# Reshaping a minibinder against an Hpt domain

The surface covered by this binder was mostly helical, a patch of aromatic and aliphatic side chains bordered by charged groups and a short polar loop. It belonged to an Hpt domain-containing protein from Sphingobacteriaceae.

Target sequence: MSTENEIIIDLTYLRDVASDNTEFMIEMIDIFLAQTPGYVEQLTTAVDQKDWSKMAELSHKIKPTMSFMGVESAKNTLGEIETKSRNQEDYEGIVAEFDKMKETFKMIFIKLEEKKIELIALG

Starting minibinder, 67 residues: QSLSFKGLSPEEAKKRLRRLHEKFEAAMKNKDSAFEEIAEEAIEEAKELGLEFFEEAFRKIAKRYSQ

Predicted structure:
């Protein structure tokens, strides 16, 4: 039975790439949980410093992972930050979007821990 | 421009990863004598695509399989 309340992360693509291999999905989730906070911290530093080049570089680097893990809101936010940073425009908008994304990640991490437990139980 | 996968679109990168994973998994399931080469190929391709999370996943699974 599918959950329909909130879809802040959609693991359909990861599941498709993994061909329903629970071990691979668990490894991807573990790696995401282990490394994403560090990337967020690096981007936080770049945003706080108004480092346009680093903001663009980090946003570009992180964006593909959000796409693969089905975090569409983060993918879109990183795309906007990347574009604005390359154009050196709308710093206040970048800060606001980034702060929203950080709050979304808190919920995503909880959901991924729950999903990992579910996958372990299945396999 | 949104191409971040060494010149591949996000869709092409996803397709490539699916094929790499399928080949990797088939080699494990069939106990393929070329598994080490197939695993190195999957790891290197993920690295070339700039997809560090996939690179590390392939490495961890390959290490577990080799034990």

Each variant was compared with the parent sequence, meaning the best design up to that point. All structures and effects on binding came from computation, with nothing measured. Below, target residues are labelled as such, and all others belong to the binder.

## F53→K + F54→I

This pair was predicted to impair binding severely. Both phenylalanines sat in binder helix 3, with F53 against target I31, F32 and Y39, and F54 against target V17, F24, M28 and F68. The variant could not be placed reliably, plausibly because it removed both rings and brought a charge to a greasy surface.

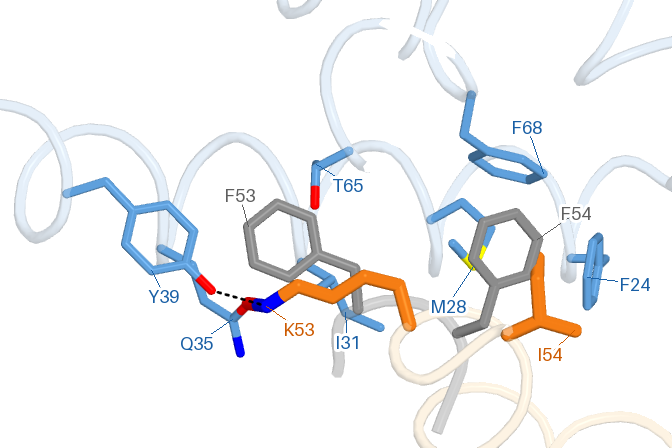
F53→K + F54→I near target F24, M28, I31 and F68, with old side chains gray, new ones orange and target residues blue. Throughout, dashed lines are the polar contacts of just the one model drawn; the text goes by what most predictions agree on, which may be fewer bonds.

## H21→A + L51→E

Together, these changes impaired predicted binding. H21, in helix 1, had hydrogen-bonded to the backbone of target V17, while the loop residue L51 had rested on target F68. No dependable pose emerged, but alanine's side chain cannot make that bond, and glutamate is a poor partner for an aromatic face.

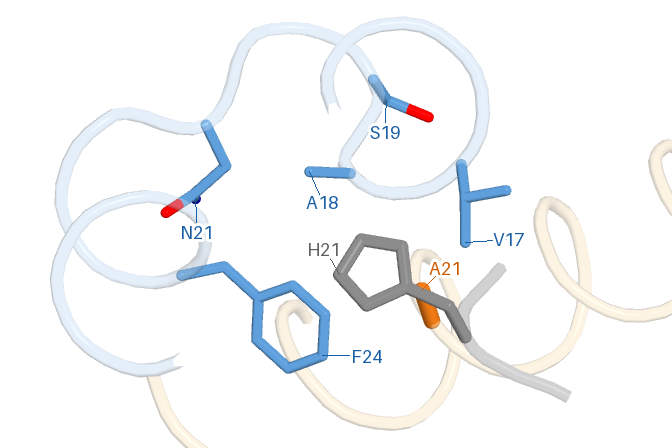
H21→A beside target V17, A18 and F24.

## E52→K + F53→R

Predicted binding suffered badly. E52 had formed a salt bridge with target K61 and a hydrogen bond with target Y39. The new arrangement was uncertain, though lysine could have repelled target K61, and arginine may have suited the nonpolar surroundings of F53 poorly.

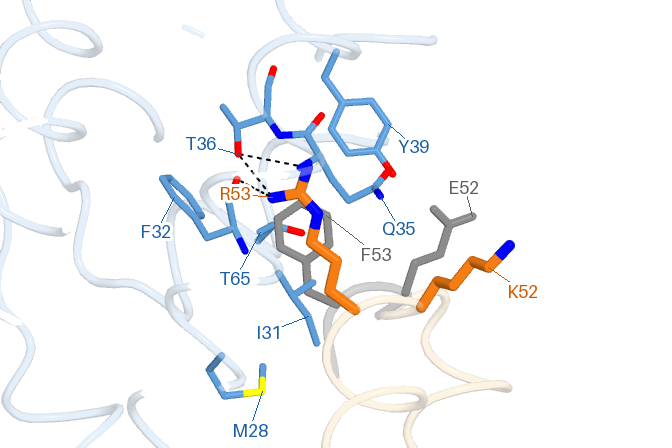
E52→K + F53→R near target I31, F32, Q35 and Y39.

## P10→R + L51→K

These two positive charges were predicted to impair binding greatly, and left no trustworthy pose. P10, in helix 1, had only grazed target F68, whereas L51 had packed against it. Losing that hydrophobic contact was a likely cost, though the proline change could also have contributed.

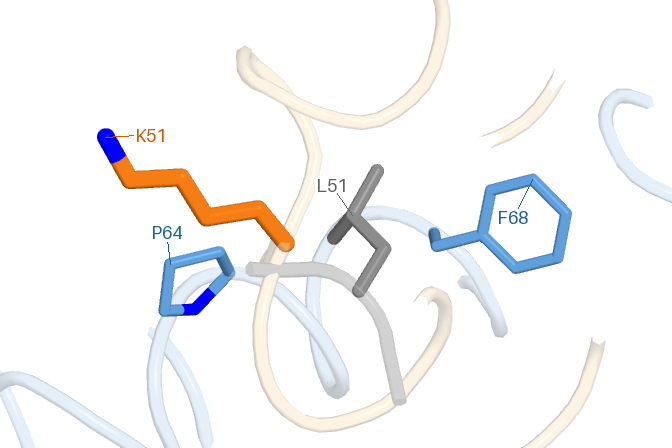
L51→K beside target P64 and F68.

## R18→H + H21→V + K60→H

Predicted binding was essentially unchanged. H18 preserved the hydrogen bond to the backbone of target D16, V21 exchanged a bond to target V17 for packing, and H60 added a hydrogen bond to target E27. Gains and losses may have cancelled, and the starting design remained the parent sequence.

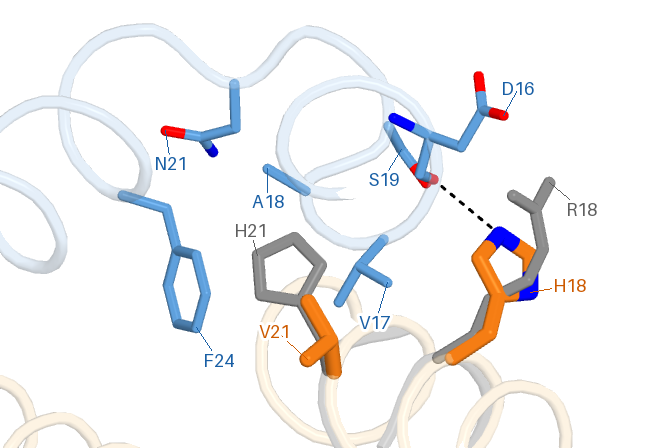
R18→H + H21→V near target D16, V17, A18 and F24.

## H21→R + F53→V + A57→Y

This combination was predicted to improve binding greatly and became the parent sequence. R21 kept histidine's bond to the backbone of target V17 and added bonds to the target's A18 backbone and S19. Arginine's reach and multiple donors suit the carbonyls exposed at a helix end.

In helix 3, the smaller V53 lay against target M28, I31, T65 and F68, while Y57 extended alanine's packing on target F24 and M28 to target E27. This variant alone could not divide the credit.

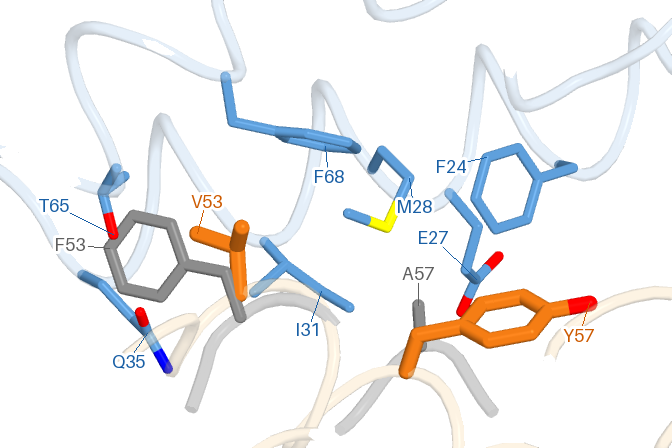
F53→V + A57→Y against target F24, E27, M28, I31 and F68.

## R18→K + R21→E + Y57→R

A large loss of predicted binding followed, with no reliable pose. Glutamate could not donate the hydrogen bonds that R21 had made to the backbone of target V17 and A18. Arginine at 57 also put a charge where tyrosine had covered target F24 and M28, so either change might have hurt.

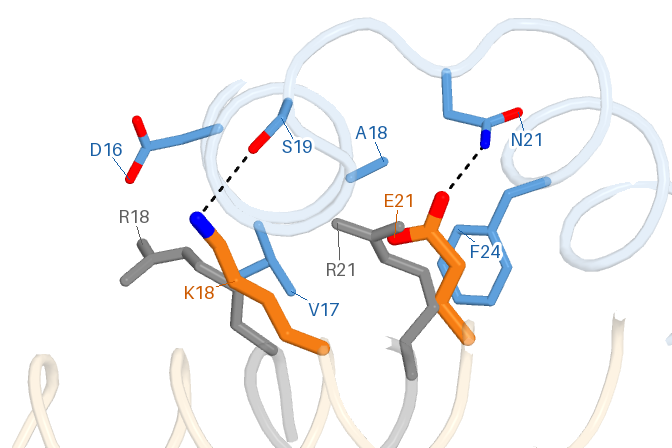
R18→K + R21→E near target D16, V17, A18 and S19.

## R21→H + Y57→A

Restoring these two original residues was predicted to impair binding sharply. H21 lost the hydrogen bonds to target A18 and S19, and A57 no longer reached target E27. Because V53 remained, valine alone could not account for the earlier gain: R21, Y57 or both were needed.

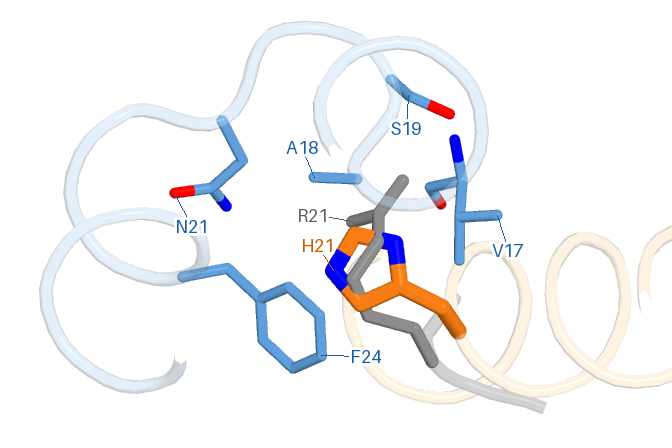
R21→H beside target V17, A18, S19 and F24.

## E56→F + Y57→W + R64→K

These helix 3 changes were predicted to impair binding. F56 touched target I31 as glutamate had, and W57 added that residue to tyrosine's contacts, but K64 lost the salt bridge to target E27. The extra aromatic bulk apparently did not offset losses there and elsewhere.

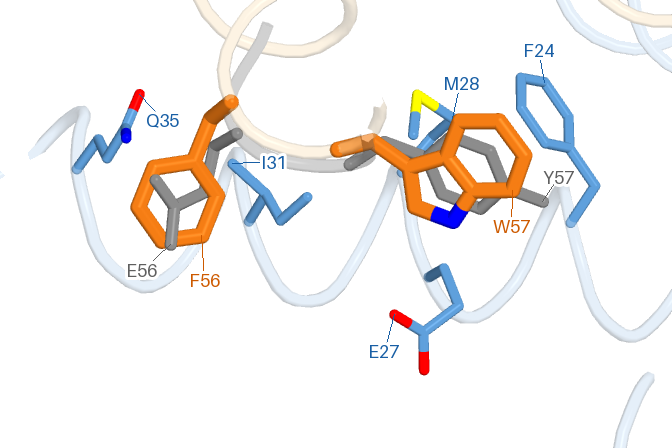
E56→F + Y57→W near target F24, E27, M28 and I31.

## S2→D + L49→I + F54→M

Modelled binding improved, and all three changes were carried forward. Neither D2, in the opening loop, nor I49, in helix 2, held a steady target contact. M54 kept the packing on target F24, M28 and F68 but released target V17, which R18 now touched. Flexible methionine may have fitted more comfortably, although the contacts did not clearly explain the gain.

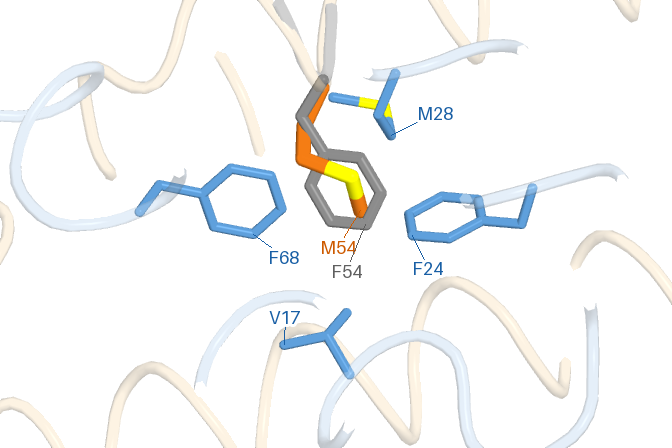
F54→M among target V17, F24, M28 and F68.

## R21→A + F24→Y + V53→F

This variant was predicted to impair binding heavily, and its position on the target was unresolved. Alanine removed the hydrogen bonds from R21 to target V17, A18 and S19, while phenylalanine returned bulk to valine's site beside target M28 and I31. The binder's own F24 had made no lasting target contact.

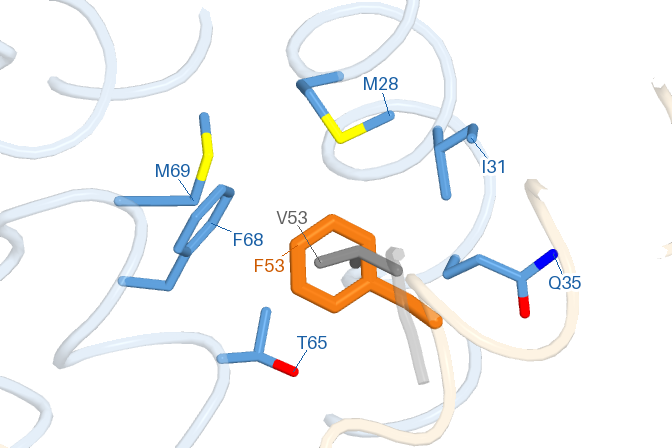
V53→F near target M28, I31, T65 and F68.

## F5→I + R18→Y + G50→I

Computed binding fell steeply. The loop residue F5 had lain against target Y13, P64, S67 and F68, and R18 had bonded to the backbone of target D16. G50 had only brushed target P64, but glycine may have allowed a loop shape that isoleucine resisted. Without a credible pose, the cause stayed open.

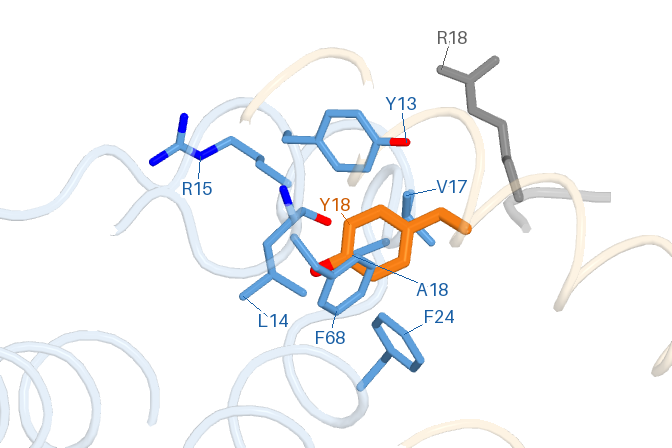
R18→Y, with the variant laid onto the parent sequence's pose, near target Y13, V17 and F24.

## R21→A + L51→D + Y57→V

Here the prediction was much weaker binding, with the binder shifting on the target. A21 lost arginine's hydrogen bonds, D51 left target P64 and F68 to bond with target T65, and V57 touched target I31 instead of target E27. The new polar contact seemed a poor exchange for the lost bonds and packing.

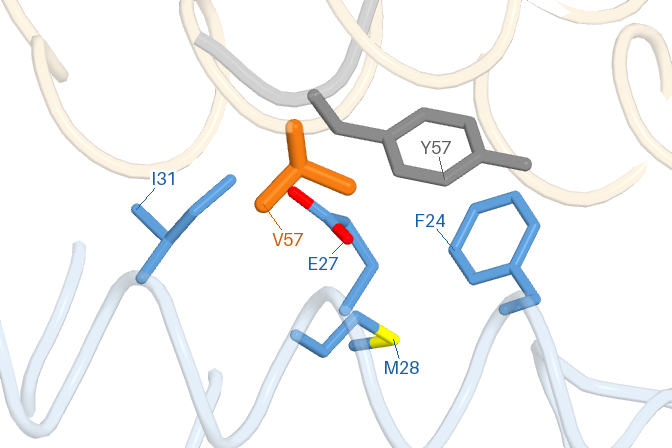
Y57→V beside target F24, E27, M28 and I31.

## K14→V + E56→T + R64→K

These changes left predicted binding about level and were not kept. In helix 1, V14 gave up a salt bridge to target D16 but added packing on target V17. T56 gained a hydrogen bond to target Q35, while K64 lost the bridge to target E27. Those salt bridges therefore appeared replaceable in this setting.

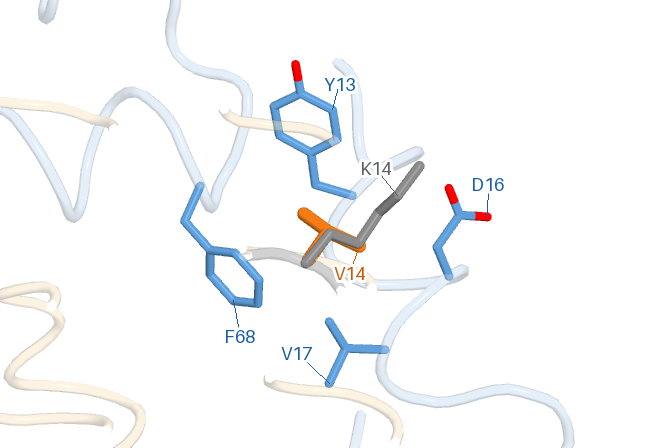
K14→V near target Y13, D16 and V17.

## L17→Y + E25→T + L51→W

The trio was predicted to impair binding substantially. Both aromatic replacements reached less of the target than the leucines had: Y17, in helix 1, lost target F68, and W51 lost target P64. T25 also dropped the hydrogen bond to target N21. Large rings may have been the wrong shape for these sites.

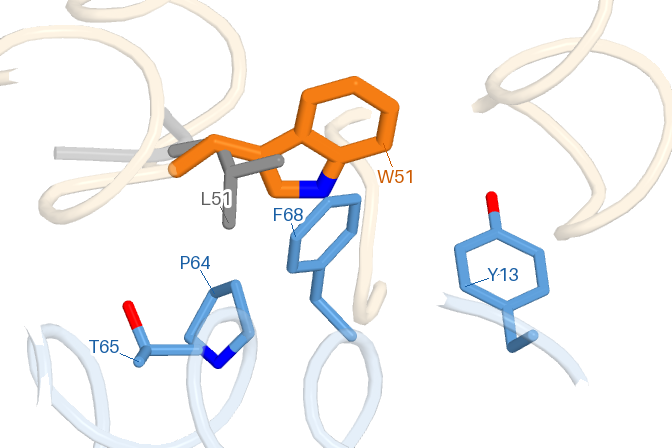
L51→W among target Y13, P64, T65 and F68.

## R18→N + R21→Y + V53→W

Binding was predicted to be far weaker. N18 gained hydrogen bonds to target V17 and S19, but Y21 traded arginine's network for a bond to target N21. W53 left target M28 and F68 for the contacts of the original phenylalanine, including target F32 and Y39. Where the contacts formed seemed more important than their abundance.

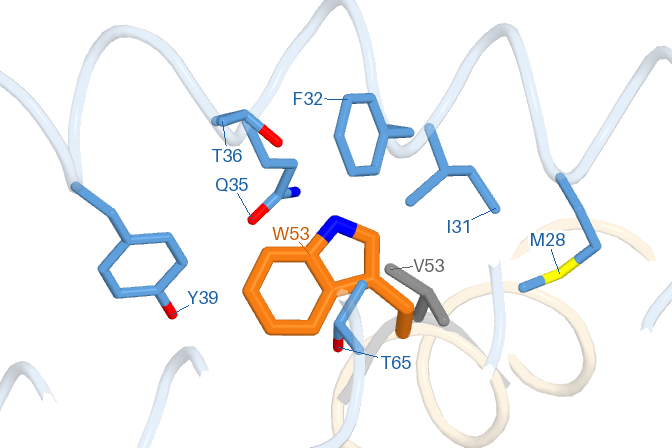
V53→W near target I31, F32, Q35 and Y39.

## F5→I + A13→V + R18→F

Predicted binding held about steady, so the parent sequence stayed. I5 lost phenylalanine's packing, though L3 now met target P64, and V13 barely reached target Y13, like alanine before it. F18 lay against target V17 and S19 without bonding to target D16. This suggested that F5→I alone had not caused the earlier steep loss.

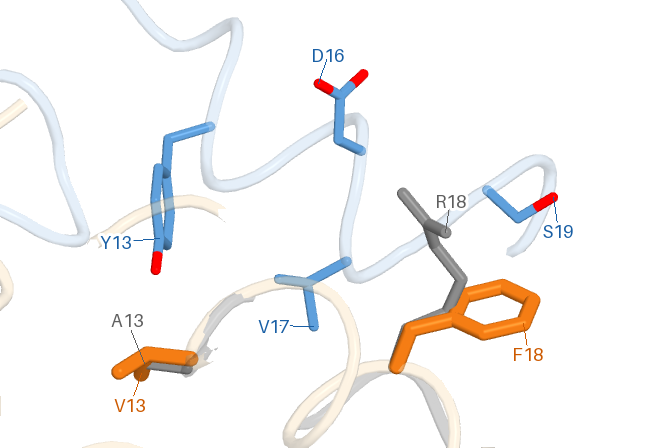
A13→V + R18→F near target Y13, D16, V17 and S19.

## K6→N + E52→D

This pair was predicted to improve binding and entered the parent sequence. In the opening loop, N6 hydrogen-bonded to target H60, where lysine had found no stable partner. The shorter D52 retained the bond to target Y39 and the salt bridge to target K61, while neighbouring L51 gained packing on target T65. Either the new bond or a closer fit could have helped.

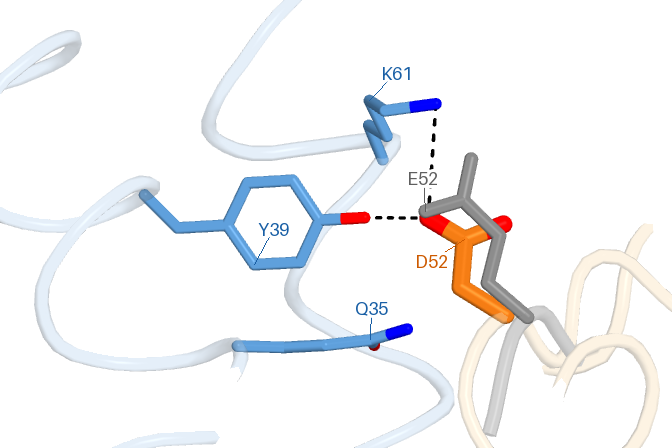
E52→D beside target Q35, Y39 and K61.

## N6→Y + R21→F + R64→V

These substitutions impaired modelled binding. Y6 lost the bond to target H60, and V64 the salt bridge to target E27. F21 still covered target A18 and F24 but offered no side-chain hydrogen bonds. Nonpolar surface apparently could not replace this set of polar contacts.

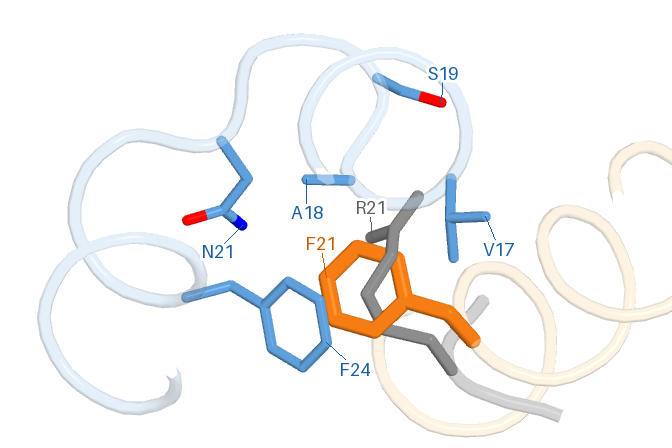
R21→F near target A18, S19, N21 and F24.

## The final design and what the target favored

The best design came from the K6→N + E52→D variant, which also carried H21→R + F53→V + A57→Y and S2→D + L49→I + F54→M. It was predicted to bind far better than the start, with a confidently modelled interface.

Final sequence: QDLSFNGLSPEEAKKRLRRLREKFEAAMKNKDSAFEEIAEEAIEEAKEIGLDVMEEYFRKIAKRYSQ

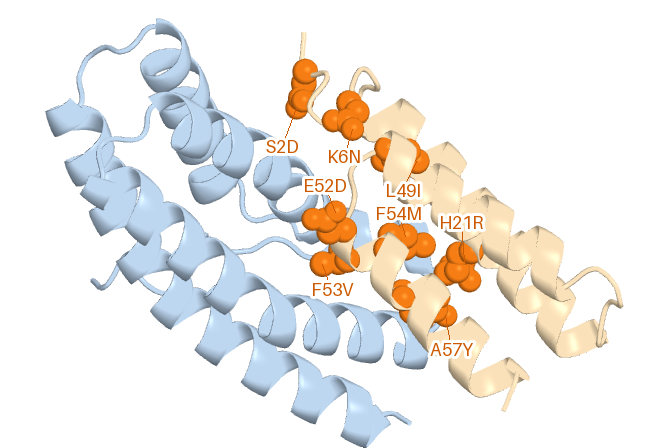
The final complex, with the target pale blue, the binder pale orange and side chains that differ from the start as orange spheres.

The predictions favored a hydrophobic centre of moderately sized side chains: L17 and L51 on target F68, V53 against target M28 and I31, and M54 on target F24. Beside them, Y57 laid a ring across target F24, E27 and M28.

Around that centre, they favored well-placed polar groups. R21 donated hydrogen bonds to target V17, A18 and S19, an acid at 52 paired with target Y39 and K61, and N6 reached target H60. Positions 14, 18, 56, 60 and 64 looked more tolerant.

The predictions disfavored variants with charges at 51 or 53, large rings at 17, 51 or 53, or a replacement for R21. Since every variant combined changes, each of these single-position preferences remained an inference.